# Editing a nanobody against a GLUG domain-containing protein

A lone lysine stands out on the mostly helical surface of this site, among isoleucines, aromatic rings and serines. It belongs to our target, a GLUG domain-containing protein from Bacillales.

Target: MNKDQNNISSIGGLVGKLNGGKIVNCSVEGTININGSATNVGSLVGSMDGGEIENSTANMKITILEDSVFSELKIVLEQINKVSERQDLIRLVDDMENSVGKPSFKEKYIAFVSNASAHSTLLSPFFSKLIEYIS

Starting nanobody: QVQLQESGGGLVQPGGSLRLSCAASGLTVSGHKVSWYRQAPGKERELVATTSTSGSSTQYADSVKGRFTISRDNAKNTVSLQMNSLKPEDTAVYYCNLLDLRGYLLNEYWGQGTQVTVSS

This is the structural model for those sequences.
């Protein structure tokens, strides 16, 4: 799995992508947890195609979480163009991940596949892996 | 069309052993996740033992680890639960469960259950 292929995204402590405008007299502190791969990661700005940054600072802890079936699944879901559908499916993946080791995993799996059925070809590599978590 | 039939339950003294069997018809146990659950009176059904779809890994409830062994016999199309060192707390109806995945659609099958009673 190529890091570049799965994450054409920009993550910054203040701004993910700056395409114009100004960031002036800003400070940001905190933690960024990246689940999966990222292409453009910065403490203040992830990527910058234009604009200005002036008198600004960042003190960020950036943690890249290890790959999992759930992180891989969310990366694949980025191929879905409709934003609301993509976000809903990602939320359902998070629900499954949070229920690992619990009887509720089965219900979360069913909810996910019910909402993802239009994308079953895209998601076909994951179904057999996911059912292994049902207990 | 798909049916699971449990057998091997009965009455046993503490410290004894029983071997439960789950015979499947309508599909093969090979390639499917098969589990044993149990339900004691007044309690919720709980997982006892499970085997992965490949059969290469197993999981057990903490209360039965080291005493129970799940195994698969593809020639007989059965999944068995060997129960050793039985305790009164193991008294329950034991159910076989099979998960059949068709594409993304999950089909779940249950047997009728077999009673295991461990008298103190």

Numbering runs sequentially along each chain, without an antibody scheme. Residues belong to the binder unless marked as the target's. Every structure and outcome here is a computed prediction, untested by experiment.

## H32→R and K33→V

Problem: In CDR1, H32 has no stable partner, while K33 salt-bridges target E132 and hydrogen-bonds the nearby backbone. Are H32→R and K33→V harmful or helpful?

Solution: Very helpful, by prediction, and this candidate becomes the current lead. R32 stays unengaged, but V33 nestles against target I131 and I134. The binder shifts, bringing L47 onto target P103 and letting S35 and Y37 hydrogen-bond target K106. A compact hydrophobic group plausibly suits the isoleucines, though neither edit is tested alone.

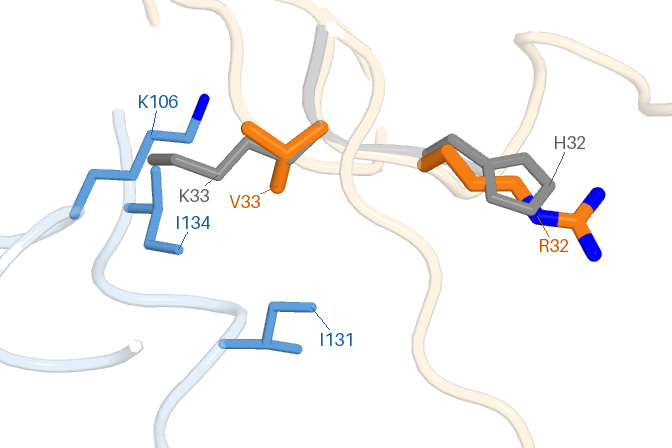
K33→V and H32→R, old side chains gray and new ones orange, with target K106, I131 and I134 in blue. Only one of the repeated predictions is pictured each time, with dashes for its possible hydrogen bonds; the text counts only contacts that most of the models share.

## T51→V and Y104→R

Problem: T51 in CDR2 grazes target S135, and Y104 in CDR3 rests on target S120 and F127. Do T51→V and Y104→R affect binding at all?

Solution: Yes, predicted binding weakens sharply. No reliable pose emerges. Arginine's charge may suit the phenylalanine surface poorly, or valine may disturb CDR2.

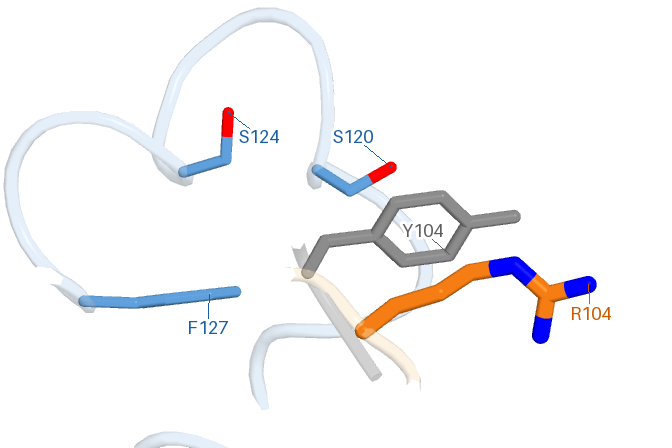
Y104→R with target S120, S124 and F127.

## T51→S and Q59→S

Problem: T51 skims target S135. Q59, also in CDR2, hydrogen-bonds the target's G101 backbone and touches its K102, P103 and S135. With T51→S and Q59→S, would the binder hold more firmly?

Solution: Yes, a firmer hold is predicted, and both edits carry forward. S59 keeps only target S135, which gains a hydrogen bond from binder S57. Smaller side chains may let CDR2 settle around the target's chain end.

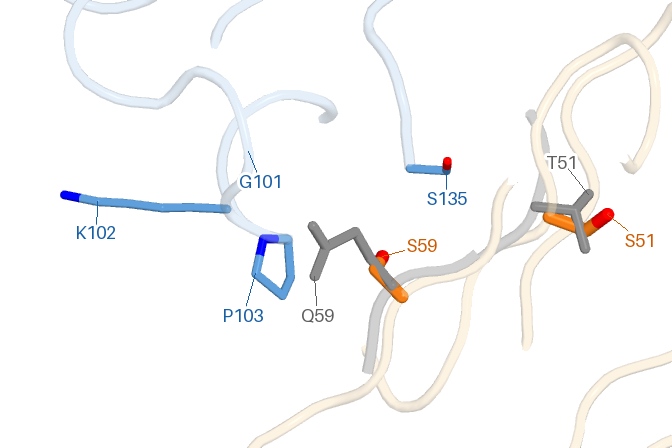
Q59→S and T51→S with target G101, K102, P103 and S135.

## T58→D and L99→W

Problem: T58 in CDR2 brushes target S135, while L99 in CDR3 lies against target Y109 and I110. Say we introduce T58→D and L99→W. Gain, loss or no real change?

Solution: A large predicted loss, with no dependable pose. Tryptophan may be too bulky against this helix, although the new aspartate could contribute.

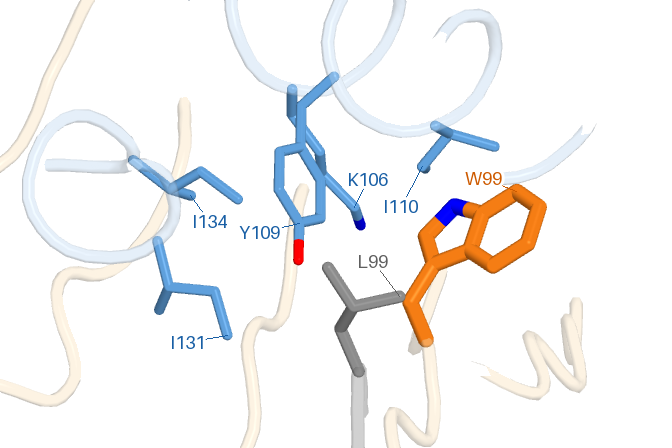
L99→W with target K106, Y109 and I110.

## L101→K and Y104→P

Problem: In CDR3, L101 contacts target F127 and S128, and Y104 contacts target S120 and F127. Are L101→K and Y104→P harmful or helpful?

Solution: Very harmful in the model, which cannot place the binder with confidence. Lysine probably brings charge to a greasy contact, while proline may distort the loop.

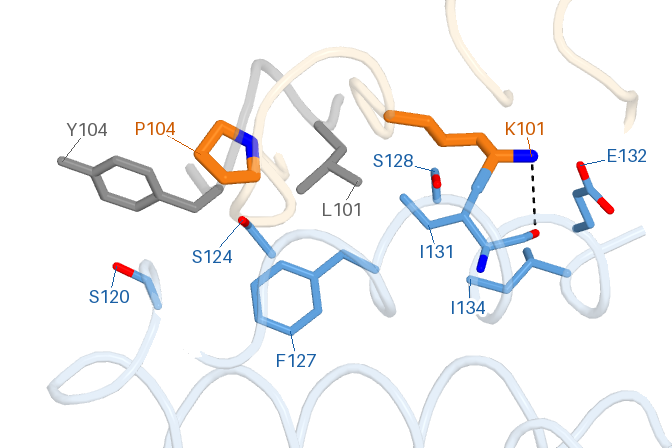
L101→K and Y104→P with target S120, F127 and S128.

## V33→R and S57→R

Problem: V33 sits against target I131 and I134, and S57 in CDR2 hydrogen-bonds target S135. Do V33→R and S57→R change binding?

Solution: Yes, it is predicted to be much weaker. R33 hydrogen-bonds the target backbone at I131, E132 and I134, but R57 loses contact. The binder moves, and S35 and Y37 release target K106. The new bonds apparently cannot repay those losses.

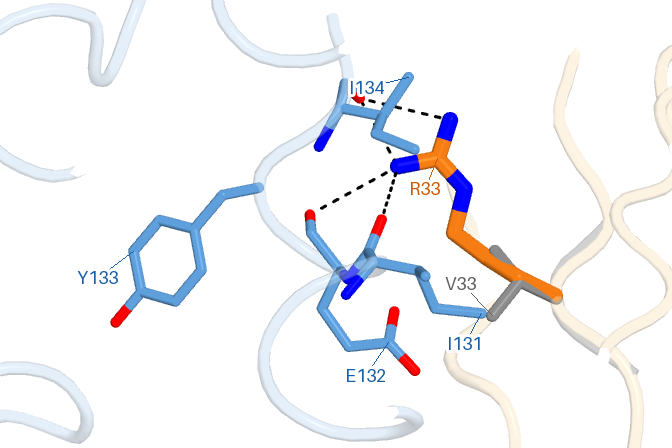
V33→R with target I131, E132 and I134.

## L99→R and L101→D

Problem: L99 covers target Y109 and I110, and L101 covers target F127 and S128. Would L99→R and L101→D give a firmer grip?

Solution: No, the expected grip is far looser, and the pose is uncertain. Burying charges costs them their surrounding water, which these largely nonpolar patches probably cannot replace.

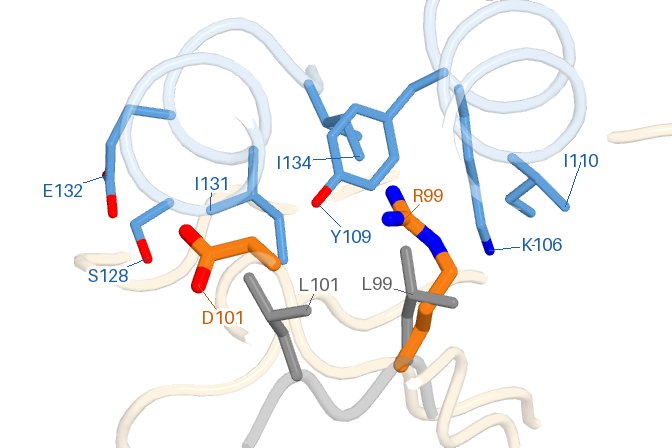
L99→R and L101→D with target Y109, I110 and S128.

## V33→K and T53→S

Problem: V33 meets target I131 and I134. T53 in CDR2 touches target I131 and hydrogen-bonds target E132. Say we make V33→K and T53→S. Gain, loss or neither?

Solution: A large computed loss. S53 still bonds to target E132 but leaves target I131. K33 reaches the target backbone, and the binder shifts, breaking the S35 and Y37 bonds to target K106. Long, positive side chains at 33 seem to favor a poorer arrangement.

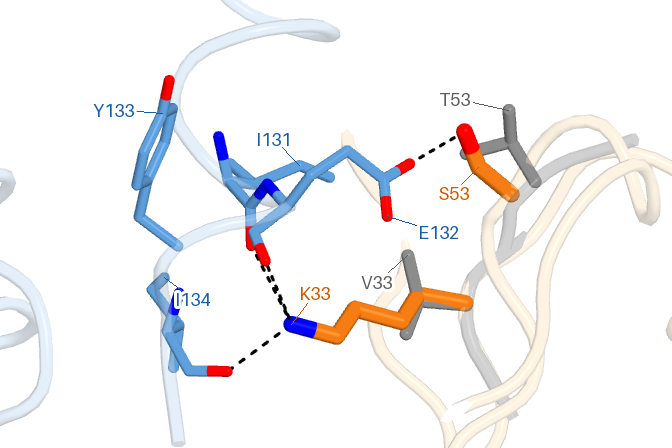
V33→K and T53→S with target I131, E132 and I134.

## V33→L and T53→W

Problem: V33 and T53 both lean on target I131. Do V33→L and T53→W harm or help the complex?

Solution: They harm it greatly, by prediction, leaving no convincing pose. Both replacements are hydrophobic but larger, so crowding by either is plausible.

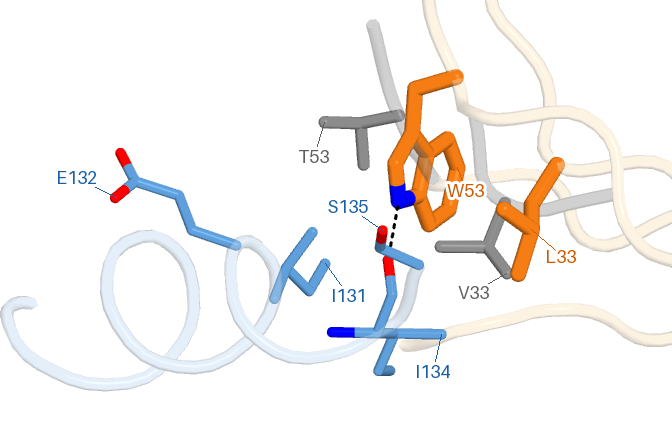
T53→W and V33→L with target I131, E132 and I134.

## R102→E and Y104→S

Problem: R102 in CDR3 makes no lasting target contact, and Y104 lies on target S120 and F127. Do R102→E and Y104→S do anything to binding?

Solution: Yes, they strengthen predicted binding, and this candidate becomes the current lead. E102 remains free, while S104 touches only target F127. Elsewhere, S59 gains a hydrogen bond to target S135 as S57 loses one. The ring appears dispensable, but the contacts do not explain the gain.

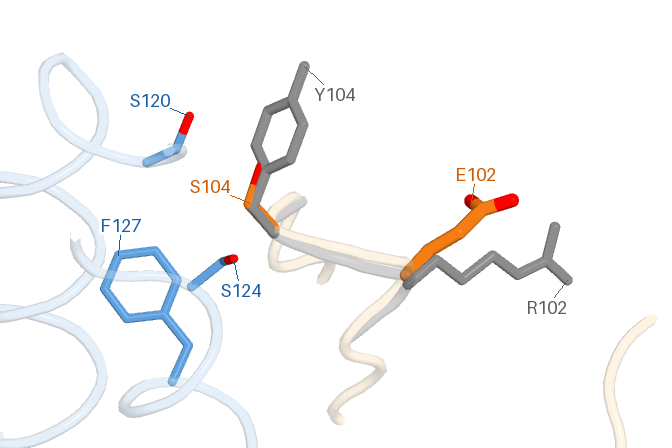
Y104→S and R102→E with target S120, S124 and F127.

## V33→M and T58→L

Problem: V33 fits against target I131 and I134, while T58 hardly reaches target S135. With V33→M and T58→L, would the binder hold more firmly?

Solution: No, far less firmly in the model, and no clear pose forms. Methionine may be too long for valine's place, though L58 could share the blame.

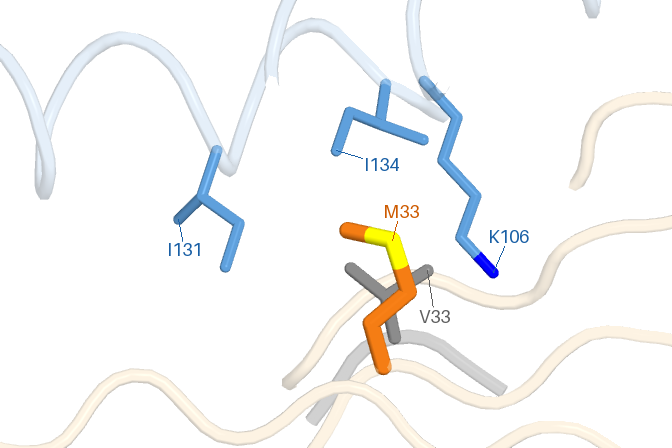
V33→M with target K106, I131 and I134.

## V33→K and L99→I

Problem: V33 contacts target I131 and I134, and L99 now spans target K106, Y109 and I110. Suppose we make V33→K and L99→I. Gain, loss or no change?

Solution: A steep predicted loss. K33 again bonds to the target backbone, I99 moves to target I134, and S35 and Y37 lose target K106. The shift resembles other K33 designs, so isoleucine may not be its cause.

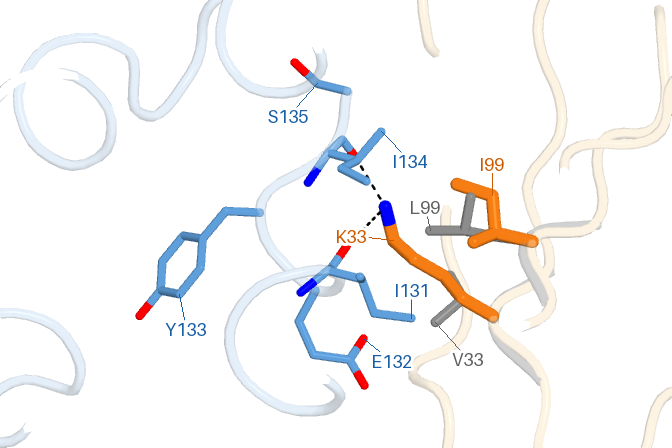
V33→K and L99→I with target I131, E132 and I134.

## S52→T and T58→Y

Problem: In CDR2, S52 lightly touches target I134 and S135, and T58 grazes the latter. Are S52→T and T58→Y harmful or helpful?

Solution: Strongly harmful, as computed. T52 presses on target S135, while Y58 stays peripheral. These small contact changes leave the drop unexplained.

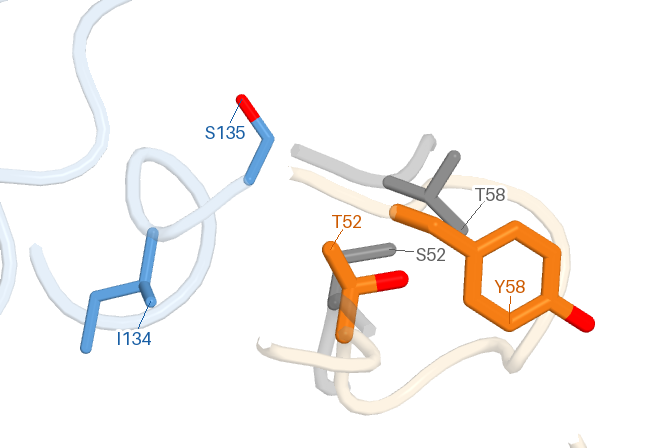
S52→T and T58→Y with target I134 and S135.

## S59→Q and L101→V

Problem: S59 hydrogen-bonds the target's S135 backbone, and L101 rests on target F127 and S128. Do S59→Q and L101→V alter binding?

Solution: Yes, modelled binding falls sharply. The pose shifts and Q59 bonds to the target's G101 backbone instead. V101 keeps leucine's partners but, being shorter, may fit them less snugly. Either edit could be responsible.

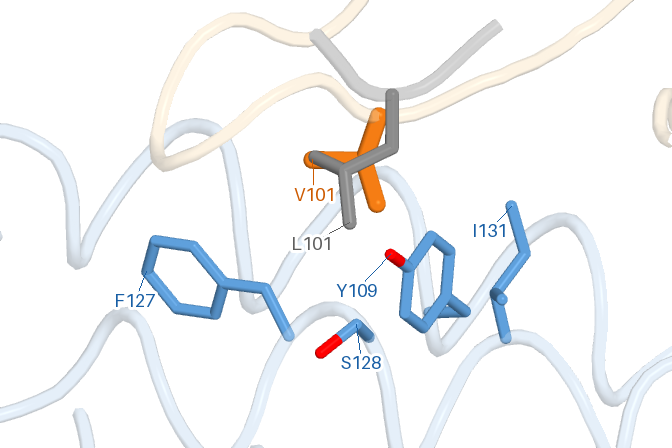
L101→V with target F127, S128 and I131.

## S57→K and S59→N

Problem: S57 and S59 both hydrogen-bond target S135. Would S57→K and S59→N tighten the hold?

Solution: No, the predicted hold is about the same, so the current lead stays. K57 touches target S135 without a hydrogen bond, while N59 bonds to the target backbone at both G101 and S135. The changes may offset each other.

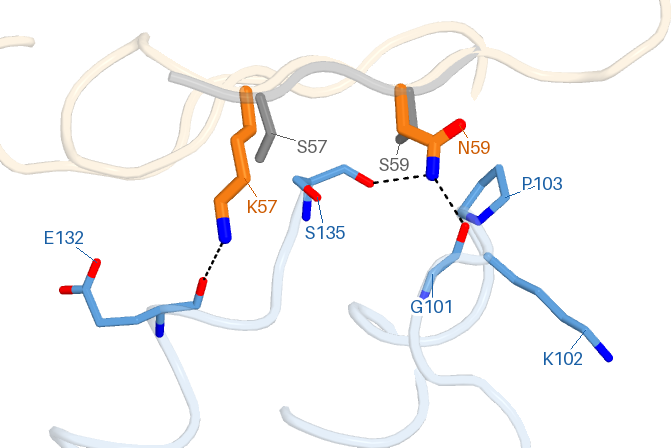
S59→N and S57→K with target G101, P103 and S135.

## V33→K and S104→Y

Problem: V33 adjoins target I131 and I134, and S104 touches target F127. Say we restore two starting residues with V33→K and S104→Y. Gain, loss or neither?

Solution: A large predicted loss. Y104 spreads across target V113, S117, S120 and F127, and K33 regains the target backbone, but the shifted binder loses the S35 and Y37 bonds to target K106. Earlier leads keep those bonds with Y104, making lysine the likelier cause.

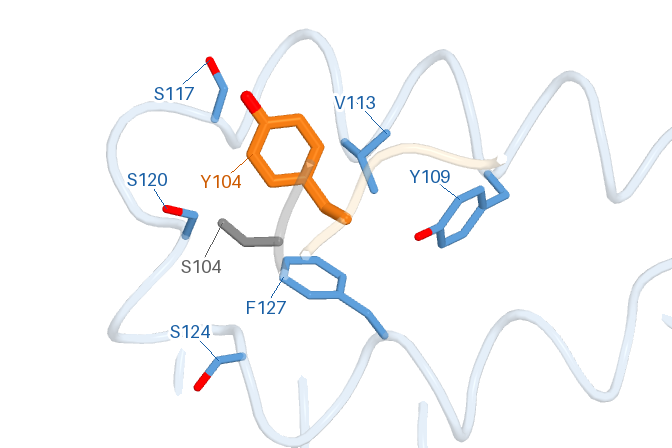
S104→Y with target V113, S117, S120 and F127.

## S52→I and L99→Q

Problem: S52 skims target I134 and S135, while L99 lies across target K106, Y109 and I110. Are S52→I and L99→Q harmful or helpful?

Solution: Very harmful, by prediction, with no trustworthy pose. Glutamine may be too polar for leucine's patch, and isoleucine may crowd the target's tail.

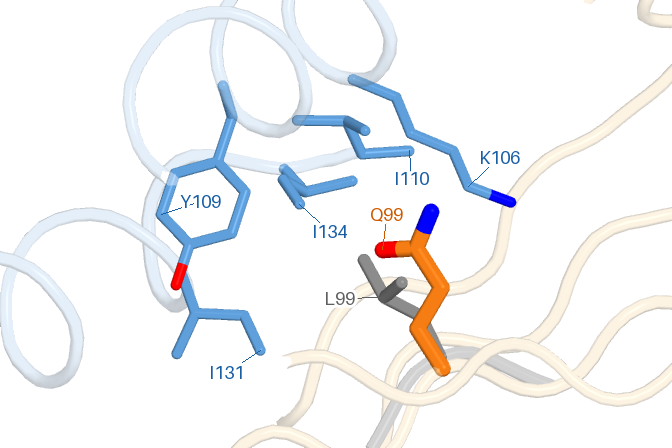
L99→Q with target K106, Y109 and I110.

## What this target wants

The best design carries H32→R, K33→V, T51→S, Q59→S, R102→E and Y104→S. It is predicted to bind far better than the start, with a confidently modelled interface.

Final nanobody: QVQLQESGGGLVQPGGSLRLSCAASGLTVSGRVVSWYRQAPGKERELVATSSTSGSSTSYADSVKGRFTISRDNAKNTVSLQMNSLKPEDTAVYYCNLLDLEGSLLNEYWGQGTQVTVSS

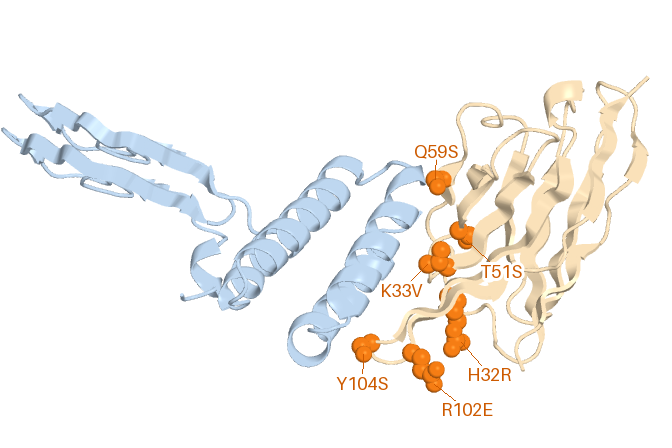
The final complex, target pale blue and binder pale orange, with side chains that differ from the start as orange spheres.

The predictions favor a compact hydrophobic valine at 33 against target I131 and I134, in a pose where S35, Y37 and N97 hydrogen-bond target K106 and L47 meets target P103. They favor leucines in CDR3, with L99 and L106 on target Y109 and I110, and L101 on target F127. Serine suffices at 104, at least alongside E102.

In CDR2, they favor small polar residues, with T53 bonding to target E132, and S57 and S59 to target S135, although K57 with N59 is tolerated.

They disfavor long side chains at 33, especially positive ones, along with charge at 99 or 101 and added bulk at 52, 53 or 99. Since the edits come in pairs, each warning is an inference. Extra hydrogen bonds at one position are no guarantee of progress when the whole binder moves to make them.